The starting design, a 68-residue minibinder, lays its second and third helices against a Knr4/Smi1-like domain-containing protein from Pseudomonadota. All structures and binding outcomes here are computed, with no experimental measurement behind them.

Target: MQKLTNPEIDAIESDLGFQLPGLYRKLLIEIGHGECDGFEIYHPREISGLYEHHFDNPADLFRSYFPFGCNNRMQEICLIDPSREVAASIWHETHPDDYPDERWLPYEQWMLEHDSKLPRAEI

Starting binder: LKELTQEEIIKEVEEKLKELKKESGDKKKVKKKLRKFFKEEYRGYLDSKGIEESNELINKVKEILKNN

Predicted structure:
Amino acid sequence: MQKLTNPEIDAIESDLGFQLPGLYRKLLIEIGHGECDGFEIYHPREISGLYEHHFDNPADLFRSYFPFGCNNRMQEICLIDPSREVAASIWHETHPDDYPDERWLPYEQWMLEHDSKLPRAEI
Amino acid sequence: LKELTQEEIIKEVEEKLKELKKESGDKKKVKKKLRKFFKEEYRGYLDSKGIEESNELINKVKEILKNN
Repeated sequence: MQKLTNPEIDAIESDLGFQLPGLYRKLLIEIGHGECDGFEIYHPREISGLYEHHFDNPADLFRSYFPFGCNNRMQEICLIDPSREVAASIWHETHPDDYPDERWLPYEQWMLEHDSKLPRAEI
Repeated sequence: LKELTQEEIIKEVEEKLKELKKESGDKKKVKKKLRKFFKEEYRGYLDSKGIEESNELINKVKEILKNN
């Protein structure tokens, strides 16, 4: 996992032309991006290319639900609902129409459920 | 605690499926409830196994969902 700084994220947002969800910014600062034990947190520049053919219109996903990672152990995609500042880990084959019924959690609770797979920096 | 095998877990999942089918004739609702049951009941098991073994079990459950 490689952490990003606030200036680095600001530069990325300027290049993308939009602000990242607050939960994703916090995650990138505190945990970082990369892969750990089958769990992956994407770099912000990679997201549209990774999910381009999963969705008919990637811009619509960014308006409603924002993908920020995956858990390969569980075959889950990790999404943020930026309107509520909550995250869910959703079984990869779940149709987007069913996403509202998933287990959406605030950042702290989502992190507690994934703490064993997402190493926090110590020291 | 006695460690479960994938075959034992699949039997439990199949028994749950039969139970859910008795409660509802709505295939979509049954599949959604079975998926939720599996993820909640066996998350600890899946977290304790390697990625390959976890995916083997998930693929078997996906096959059950697909065929029912």

The binder's R35, F38, K39, I58, K62 and L65 gather around the target's W91. Helix 2 pairs basic side chains with the target's E76, D101 and E102, while helix 3 hydrogen-bonds to its Q75. Below, residues numbered above 68 belong to the target and the rest to the binder. Each mutant is built on, and compared with, the incumbent, the best design so far.

## Mutant 1

Problem: Does N55Q improve recognition of the target?

Solution: No; predicted recognition is about the same, so the edit is dropped. The longer amide on helix 3 keeps the hydrogen bond to N72's backbone but leaves Q75, suggesting that this particular Q75 contact is dispensable.

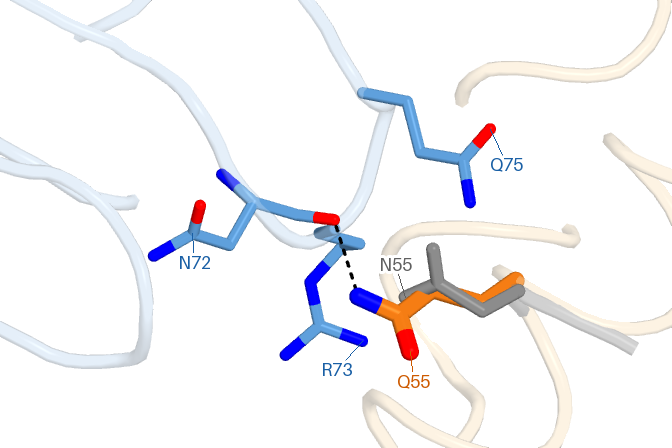
N55Q near N72, R73 and Q75, with the old side chain gray, the new orange and target residues blue. Only one of the repeated predictions is pictured each time, with dashes for its possible hydrogen bonds; the text counts only contacts that most of the models share.

## Mutant 2

Problem: What is the binding outcome of L46V?

Solution: Predicted binding improves, and this becomes the incumbent. Leucine on helix 2 rests against M74; valine reaches both M74 and R73, and neighbouring D47 gains a hydrogen bond to N71. The shorter side chain may let this target loop settle closer.

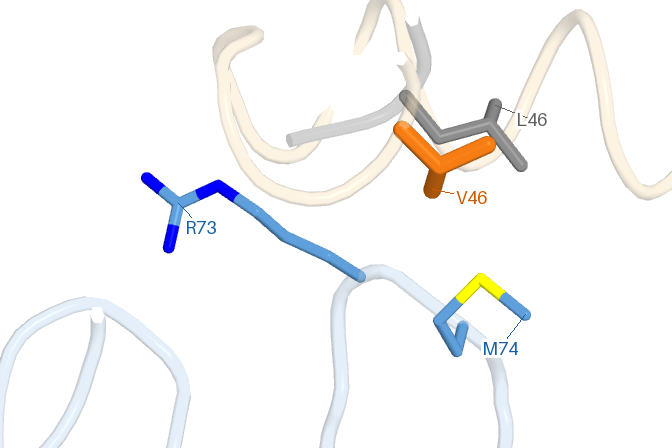
L46V beside R73 and M74.

## Mutant 3

Problem: How does K62R alter the interaction?

Solution: The modelled interaction is diminished, and lysine stays. Arginine on helix 3 preserves the Q75 hydrogen bond and E93 salt bridge but loses W91, which V61 now touches. The D47–N71 bond and N55's packing against Q75 also go, perhaps through a shift in seating.

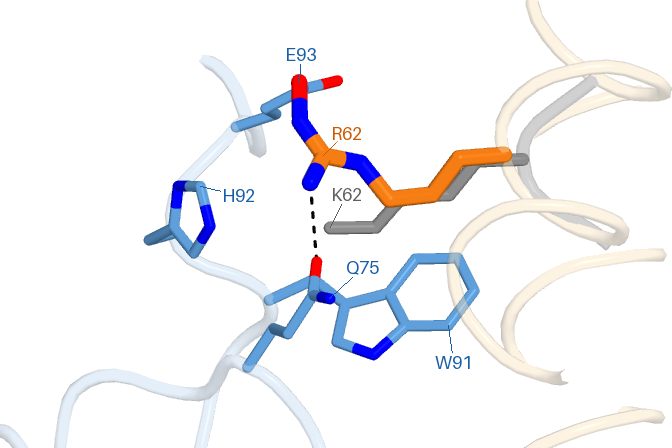
K62R among Q75, W91, H92 and E93.

## Mutant 4

Problem: Does binding survive R35K/F38H/S54N/K62N intact?

Solution: No, predicted binding weakens sharply, and the incumbent stands. No reliable placement emerges. Three of the replaced residues contact W91, so disrupting its surroundings is a plausible cause, though no edit is isolated.

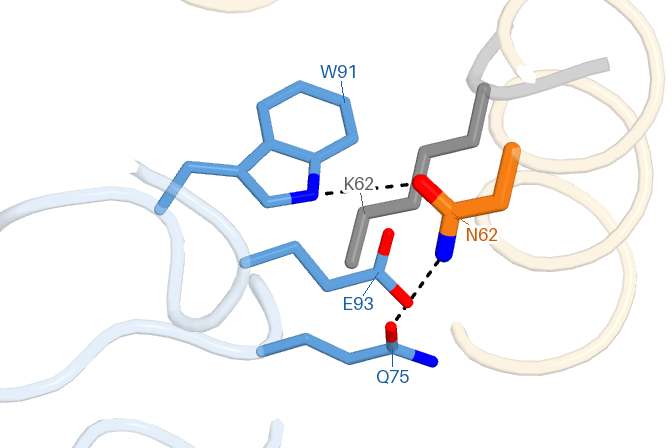
K62N with Q75, W91 and E93.

## Mutant 5

Problem: Does I58V improve recognition of the target?

Solution: Yes, predicted recognition improves, giving a new incumbent. Valine on helix 3 retains isoleucine's partners, M74, Q75 and W91, while E40 gains packing against R103. Shedding a methyl group may ease a tight hydrophobic fit.

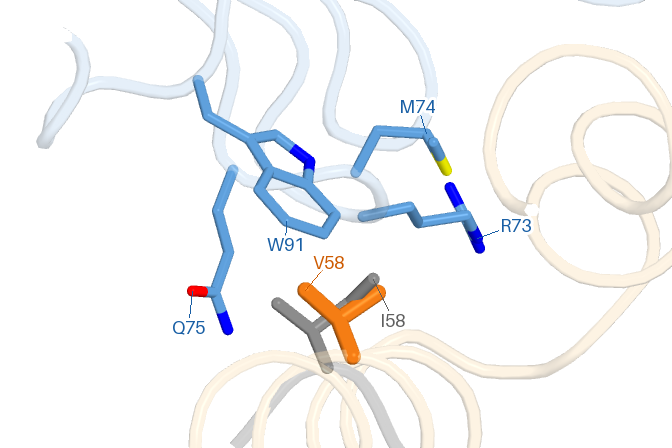
I58V facing R73, M74, Q75 and W91.

## Mutant 6

Problem: What is the binding outcome of K32I/E40R/N55D/K62E?

Solution: Predicted binding is severely impaired, with no dependable pose, and the mutant is discarded. K32's salt bridges to D98 and D101 need its charge, and E62 would face the like-charged E93. Both are plausible contributors.

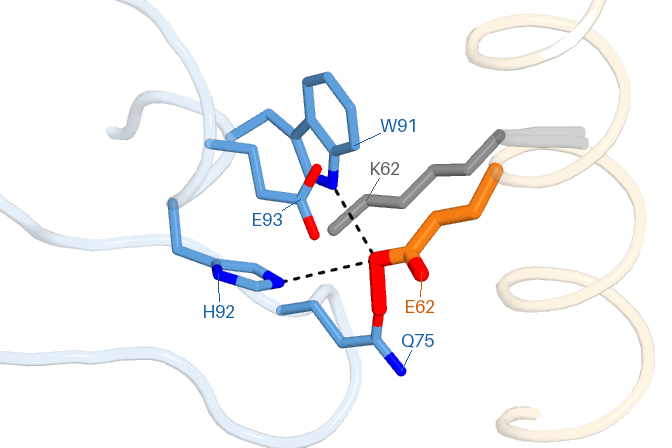
K62E near Q75, W91 and E93.

## Mutant 7

Problem: How does K62R alter the interaction with V58 present?

Solution: The predicted interaction is again diminished, so lysine remains. Arginine holds W91, E93 and the Q75 hydrogen bond, but no longer packs against Q75, and E40 parts from R103. New F38–M74 and V61–W91 contacts apparently do not compensate.

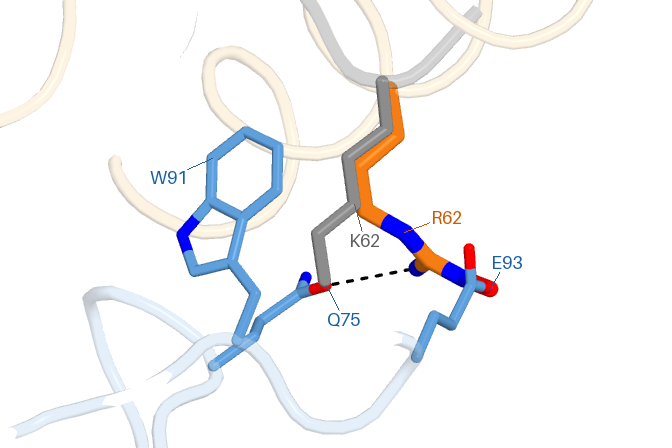
K62R beside Q75, W91 and E93.

## Mutant 8

Problem: Does binding survive D47Q intact?

Solution: Yes, predicted binding is essentially unchanged, and the incumbent stays. On helix 2, glutamine reproduces aspartate's N71 hydrogen bond, along with its packing and backbone bond to K117. The negative charge seems unnecessary.

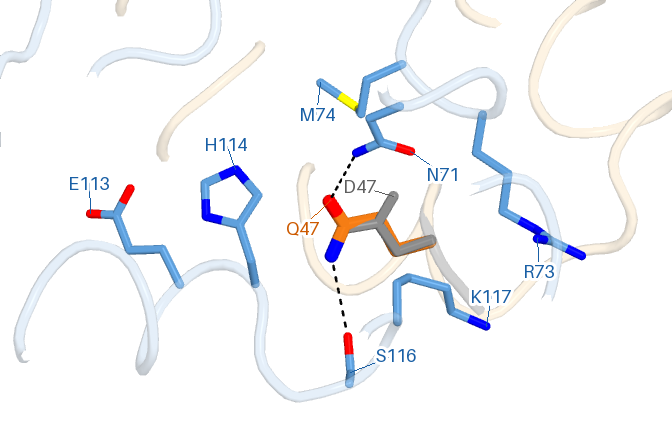
D47Q near N71, H114 and K117.

## Mutant 9

Problem: Does K49R improve recognition of the target?

Solution: No; modelled recognition is about level, and the edit is not kept. This loop residue bonds to R73 through its backbone, which either side chain allows. Elsewhere, R43 replaces K39 against M74.

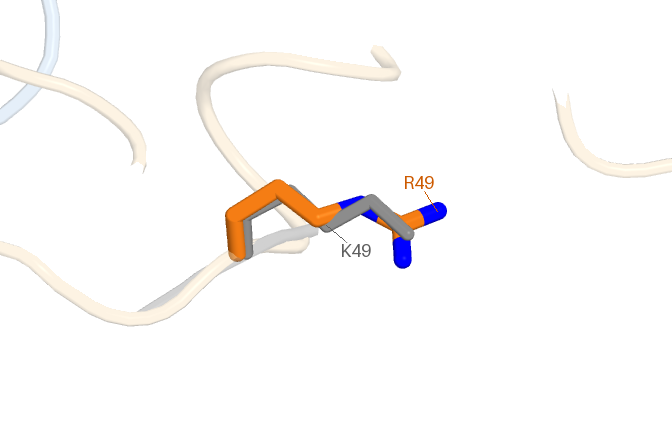
K49R, with no target residue close enough to draw.

## Mutant 10

Problem: What is the binding outcome of F38W/I51D/N59S/K62S?

Solution: Predicted binding is greatly impaired, the pose is uncertain, and nothing carries forward. Tryptophan may crowd W91, aspartate replaces a hydrophobic partner of R73, and S62 cannot salt-bridge to E93. Their shares cannot be separated.

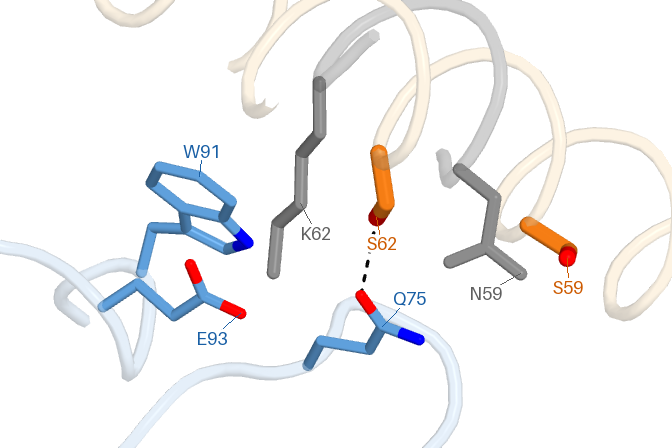
K62S/N59S near Q75, W91 and E93.

## Mutant 11

Problem: How does K39I/R43S/V46I/N59D alter the interaction?

Solution: The computed interaction is heavily diminished, so the incumbent holds. The binder finds no convincing position. Removing K39 and R43 strips E76 of both its salt-bridge partners, a likely cost, although the other edits may contribute.

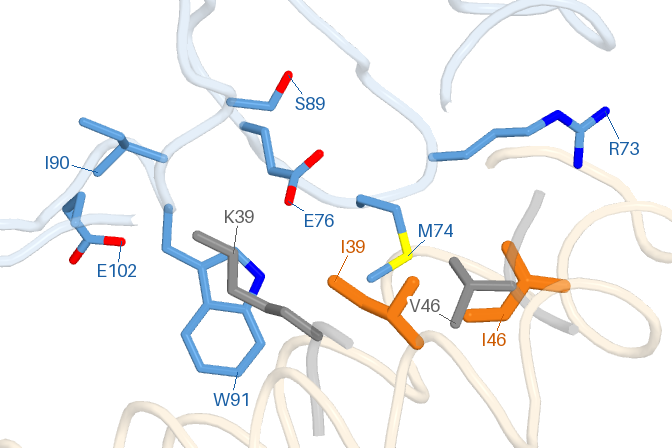
K39I/V46I with M74, E76, W91 and E102.

## Mutant 12

Problem: Does binding survive E40D/D47N/N55I/K62R intact?

Solution: No, predicted binding falls steeply, and the mutant is set aside. N47 and R62 preserve their predecessors' contacts, but D40 leaves R103 and I55 only grazes residues that asparagine hydrogen-bonded. K39 also slips off M74 and W91, and R35 off E102. These losses together probably outweigh a new S54–R73 hydrogen bond.

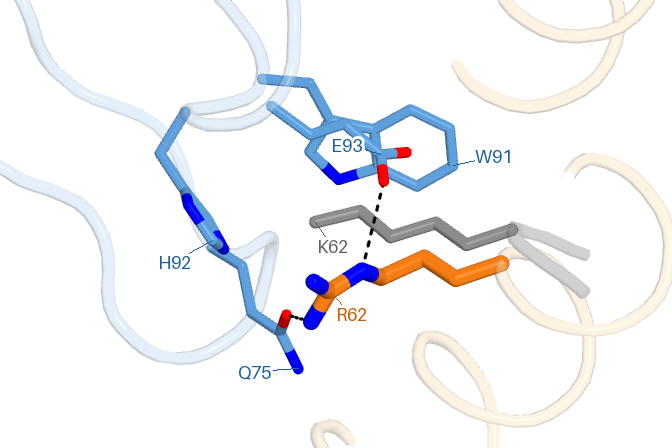
K62R next to Q75, W91 and E93.

## Mutant 13

Problem: Does K32A/K49H/N59L/K62Q improve recognition of the target?

Solution: No, predicted recognition worsens greatly, and the incumbent remains. H49 keeps the backbone bond to R73, but A32 loses D98 and D101, neither L59 nor Q62 hydrogen-bonds to Q75, and Q62 cannot salt-bridge to E93. The E40–R103 and R43–E76 pairs also break, suggesting a cumulative loss of polar anchors.

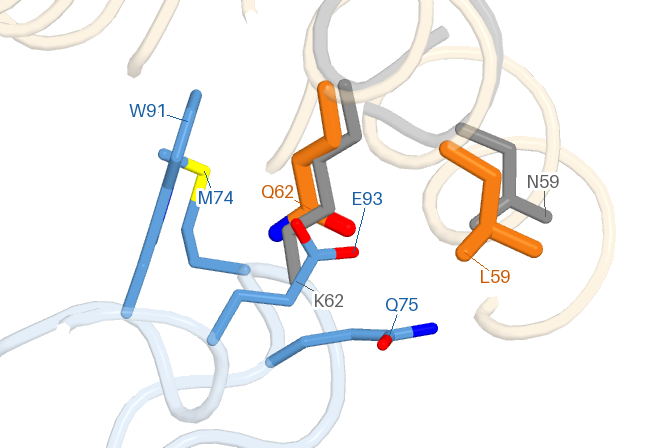
K62Q/N59L near Q75, W91 and E93.

## Mutant 14

Problem: What is the binding outcome of F38R?

Solution: Predicted binding is severely impaired, and phenylalanine stays. Its ring on helix 2 lies against W91, whereas the arginine mutant has no trustworthy pose. This single edit suggests that a charged side chain is poorly suited to that hydrophobic contact.

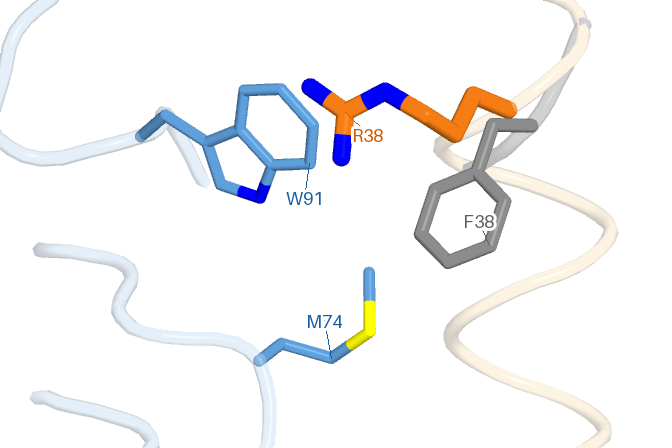
F38R laid onto the earlier design's pose, beside M74 and W91.

## Mutant 15

Problem: How does K39N alter the interaction?

Solution: The predicted interaction is diminished, and the edit is dropped. Lysine on helix 2 packs against M74 and W91, salt-bridges to E76 and E102, and hydrogen-bonds to S89's backbone. Asparagine retains only M74, presumably lacking both reach and charge.

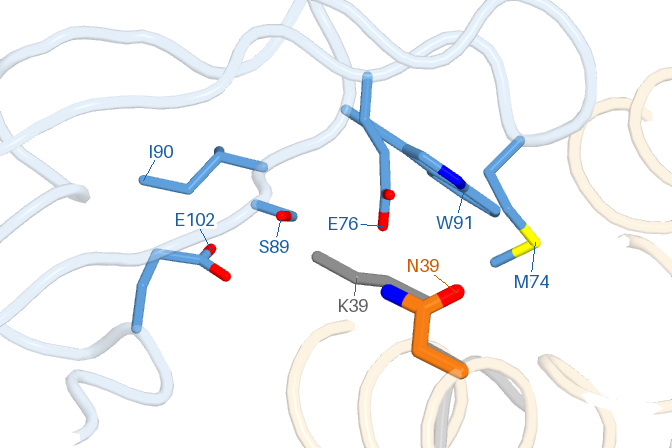
K39N among M74, E76, S89, W91 and E102.

## Mutant 16

Problem: Does binding survive D47E/I51Q/S54Y/K62H intact?

Solution: No, modelled binding weakens drastically, without a settled pose, and the incumbent stands. Tyrosine may be too bulky where serine meets R73, and histidine is a shorter, mostly neutral partner for E93. Neither explanation is tested alone.

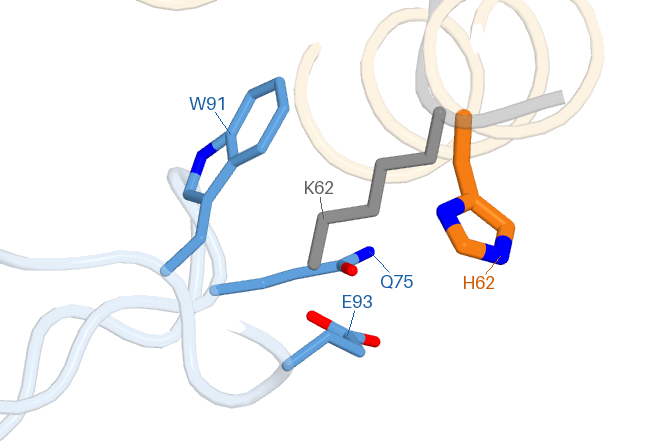
K62H laid onto the earlier design's pose, near Q75, W91 and E93.

## Mutant 17

Problem: Does E40R/S54A/N59S/L65I improve recognition of the target?

Solution: Yes, predicted recognition improves, and all four edits enter the incumbent. R40 gives up the R103 salt bridge, while A54, S59 and I65 maintain contact with R73, Q75 and W91, respectively. New hydrogen bonds link K36 to D101's backbone and N55's backbone to Q75. These may explain the gain, but no single edit earns the credit.

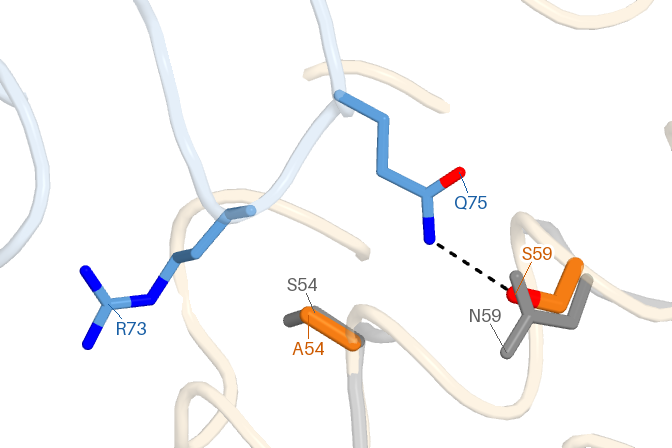
S54A/N59S beside R73 and Q75.

## Mutant 18

Problem: What is the binding outcome of D47Q/K49R/A54S/K62R?

Solution: Predicted binding improves, and this becomes the incumbent. Q47 keeps N71 and trades K117 for packing against M74 and H114 and a hydrogen bond to E113's backbone. R49 and S54 still meet R73, and R62 still engages Q75, W91 and E93. K28–D97 and R35–D98 salt bridges appear, while K39 loses M74 and E102. Alone in earlier backgrounds, D47Q and K49R are neutral and K62R unfavourable, so context seems to matter.

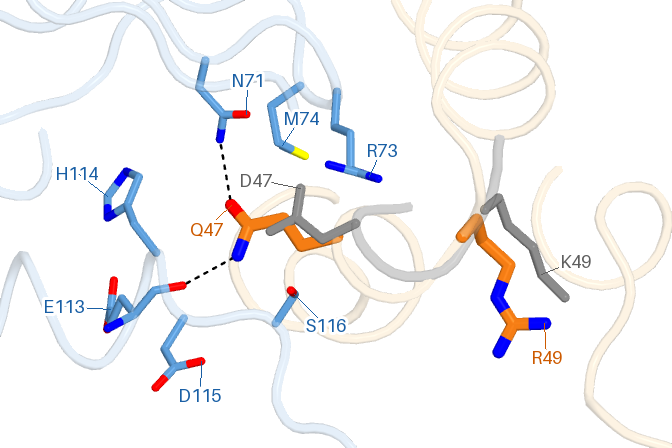
D47Q/K49R with N71, M74, E113 and H114.

## Mutant 19

Problem: How does V61Q alter the interaction?

Solution: The predicted interaction is greatly diminished, and valine stays. V61 on helix 3 only brushes W91, yet the glutamine mutant cannot be placed reliably. Target contacts hardly explain this; a larger, polar side chain might disturb the binder's own packing.

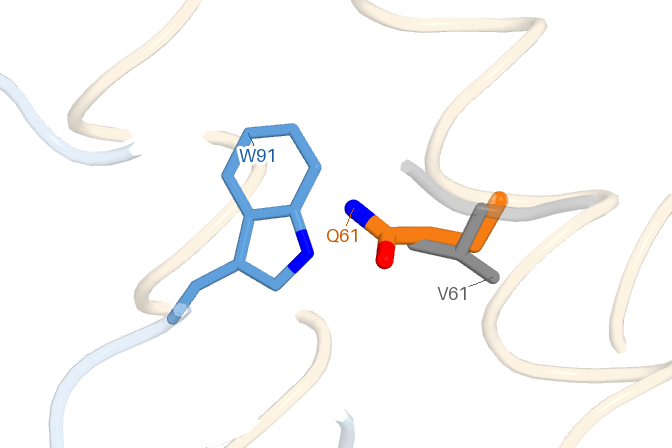
V61Q near W91.

## The final design

Mutant 18 is the best overall, with a confidently modelled interface and far better predicted binding than the start. It carries E40R/L46V/D47Q/K49R/I58V/N59S/K62R/L65I, with serine restored at position 54.

Final binder: LKELTQEEIIKEVEEKLKELKKESGDKKKVKKKLRKFFKREYRGYVQSRGIEESNELVSKVREIIKNN

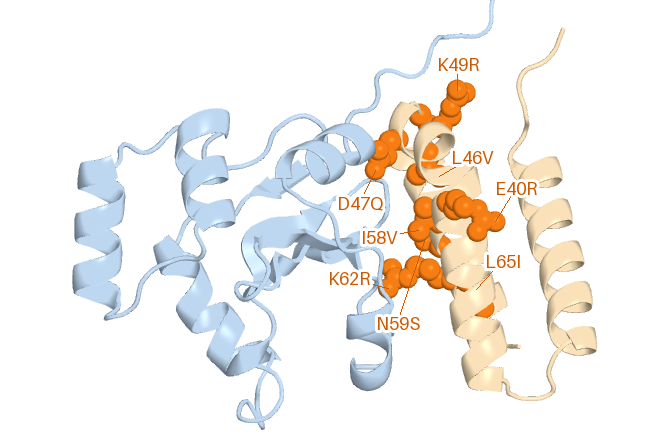
The final complex, target pale blue and binder pale orange, with side chains that differ from the start as orange spheres.

## What this target wants

The predictions favour a hydrophobic cluster around the target's W91 and M74: an aromatic F38, compact valines at 46 and 58, and aliphatic residues at 61 and 65. Along helix 2, they favour long, basic side chains at 28, 32, 35, 39 and 43, facing the acidic D97, D98, D101, E102 and E76. Of these, K39 has the most direct support.

Helix 3 does best with hydrogen-bonding residues at 55 and 59 for Q75, a small residue at 54, and a positive charge at 62 for E93. Arginine there is favoured only within the final combination. Position 47 accepts aspartate or glutamine for N71, and position 49, acting through its backbone, takes lysine or arginine.

The predictions argue against arginine at 38, glutamine at 61 and a short, neutral residue at 39. Every mutant replacing the basic residue at 62 with a neutral or acidic one also fares badly, though always alongside other edits.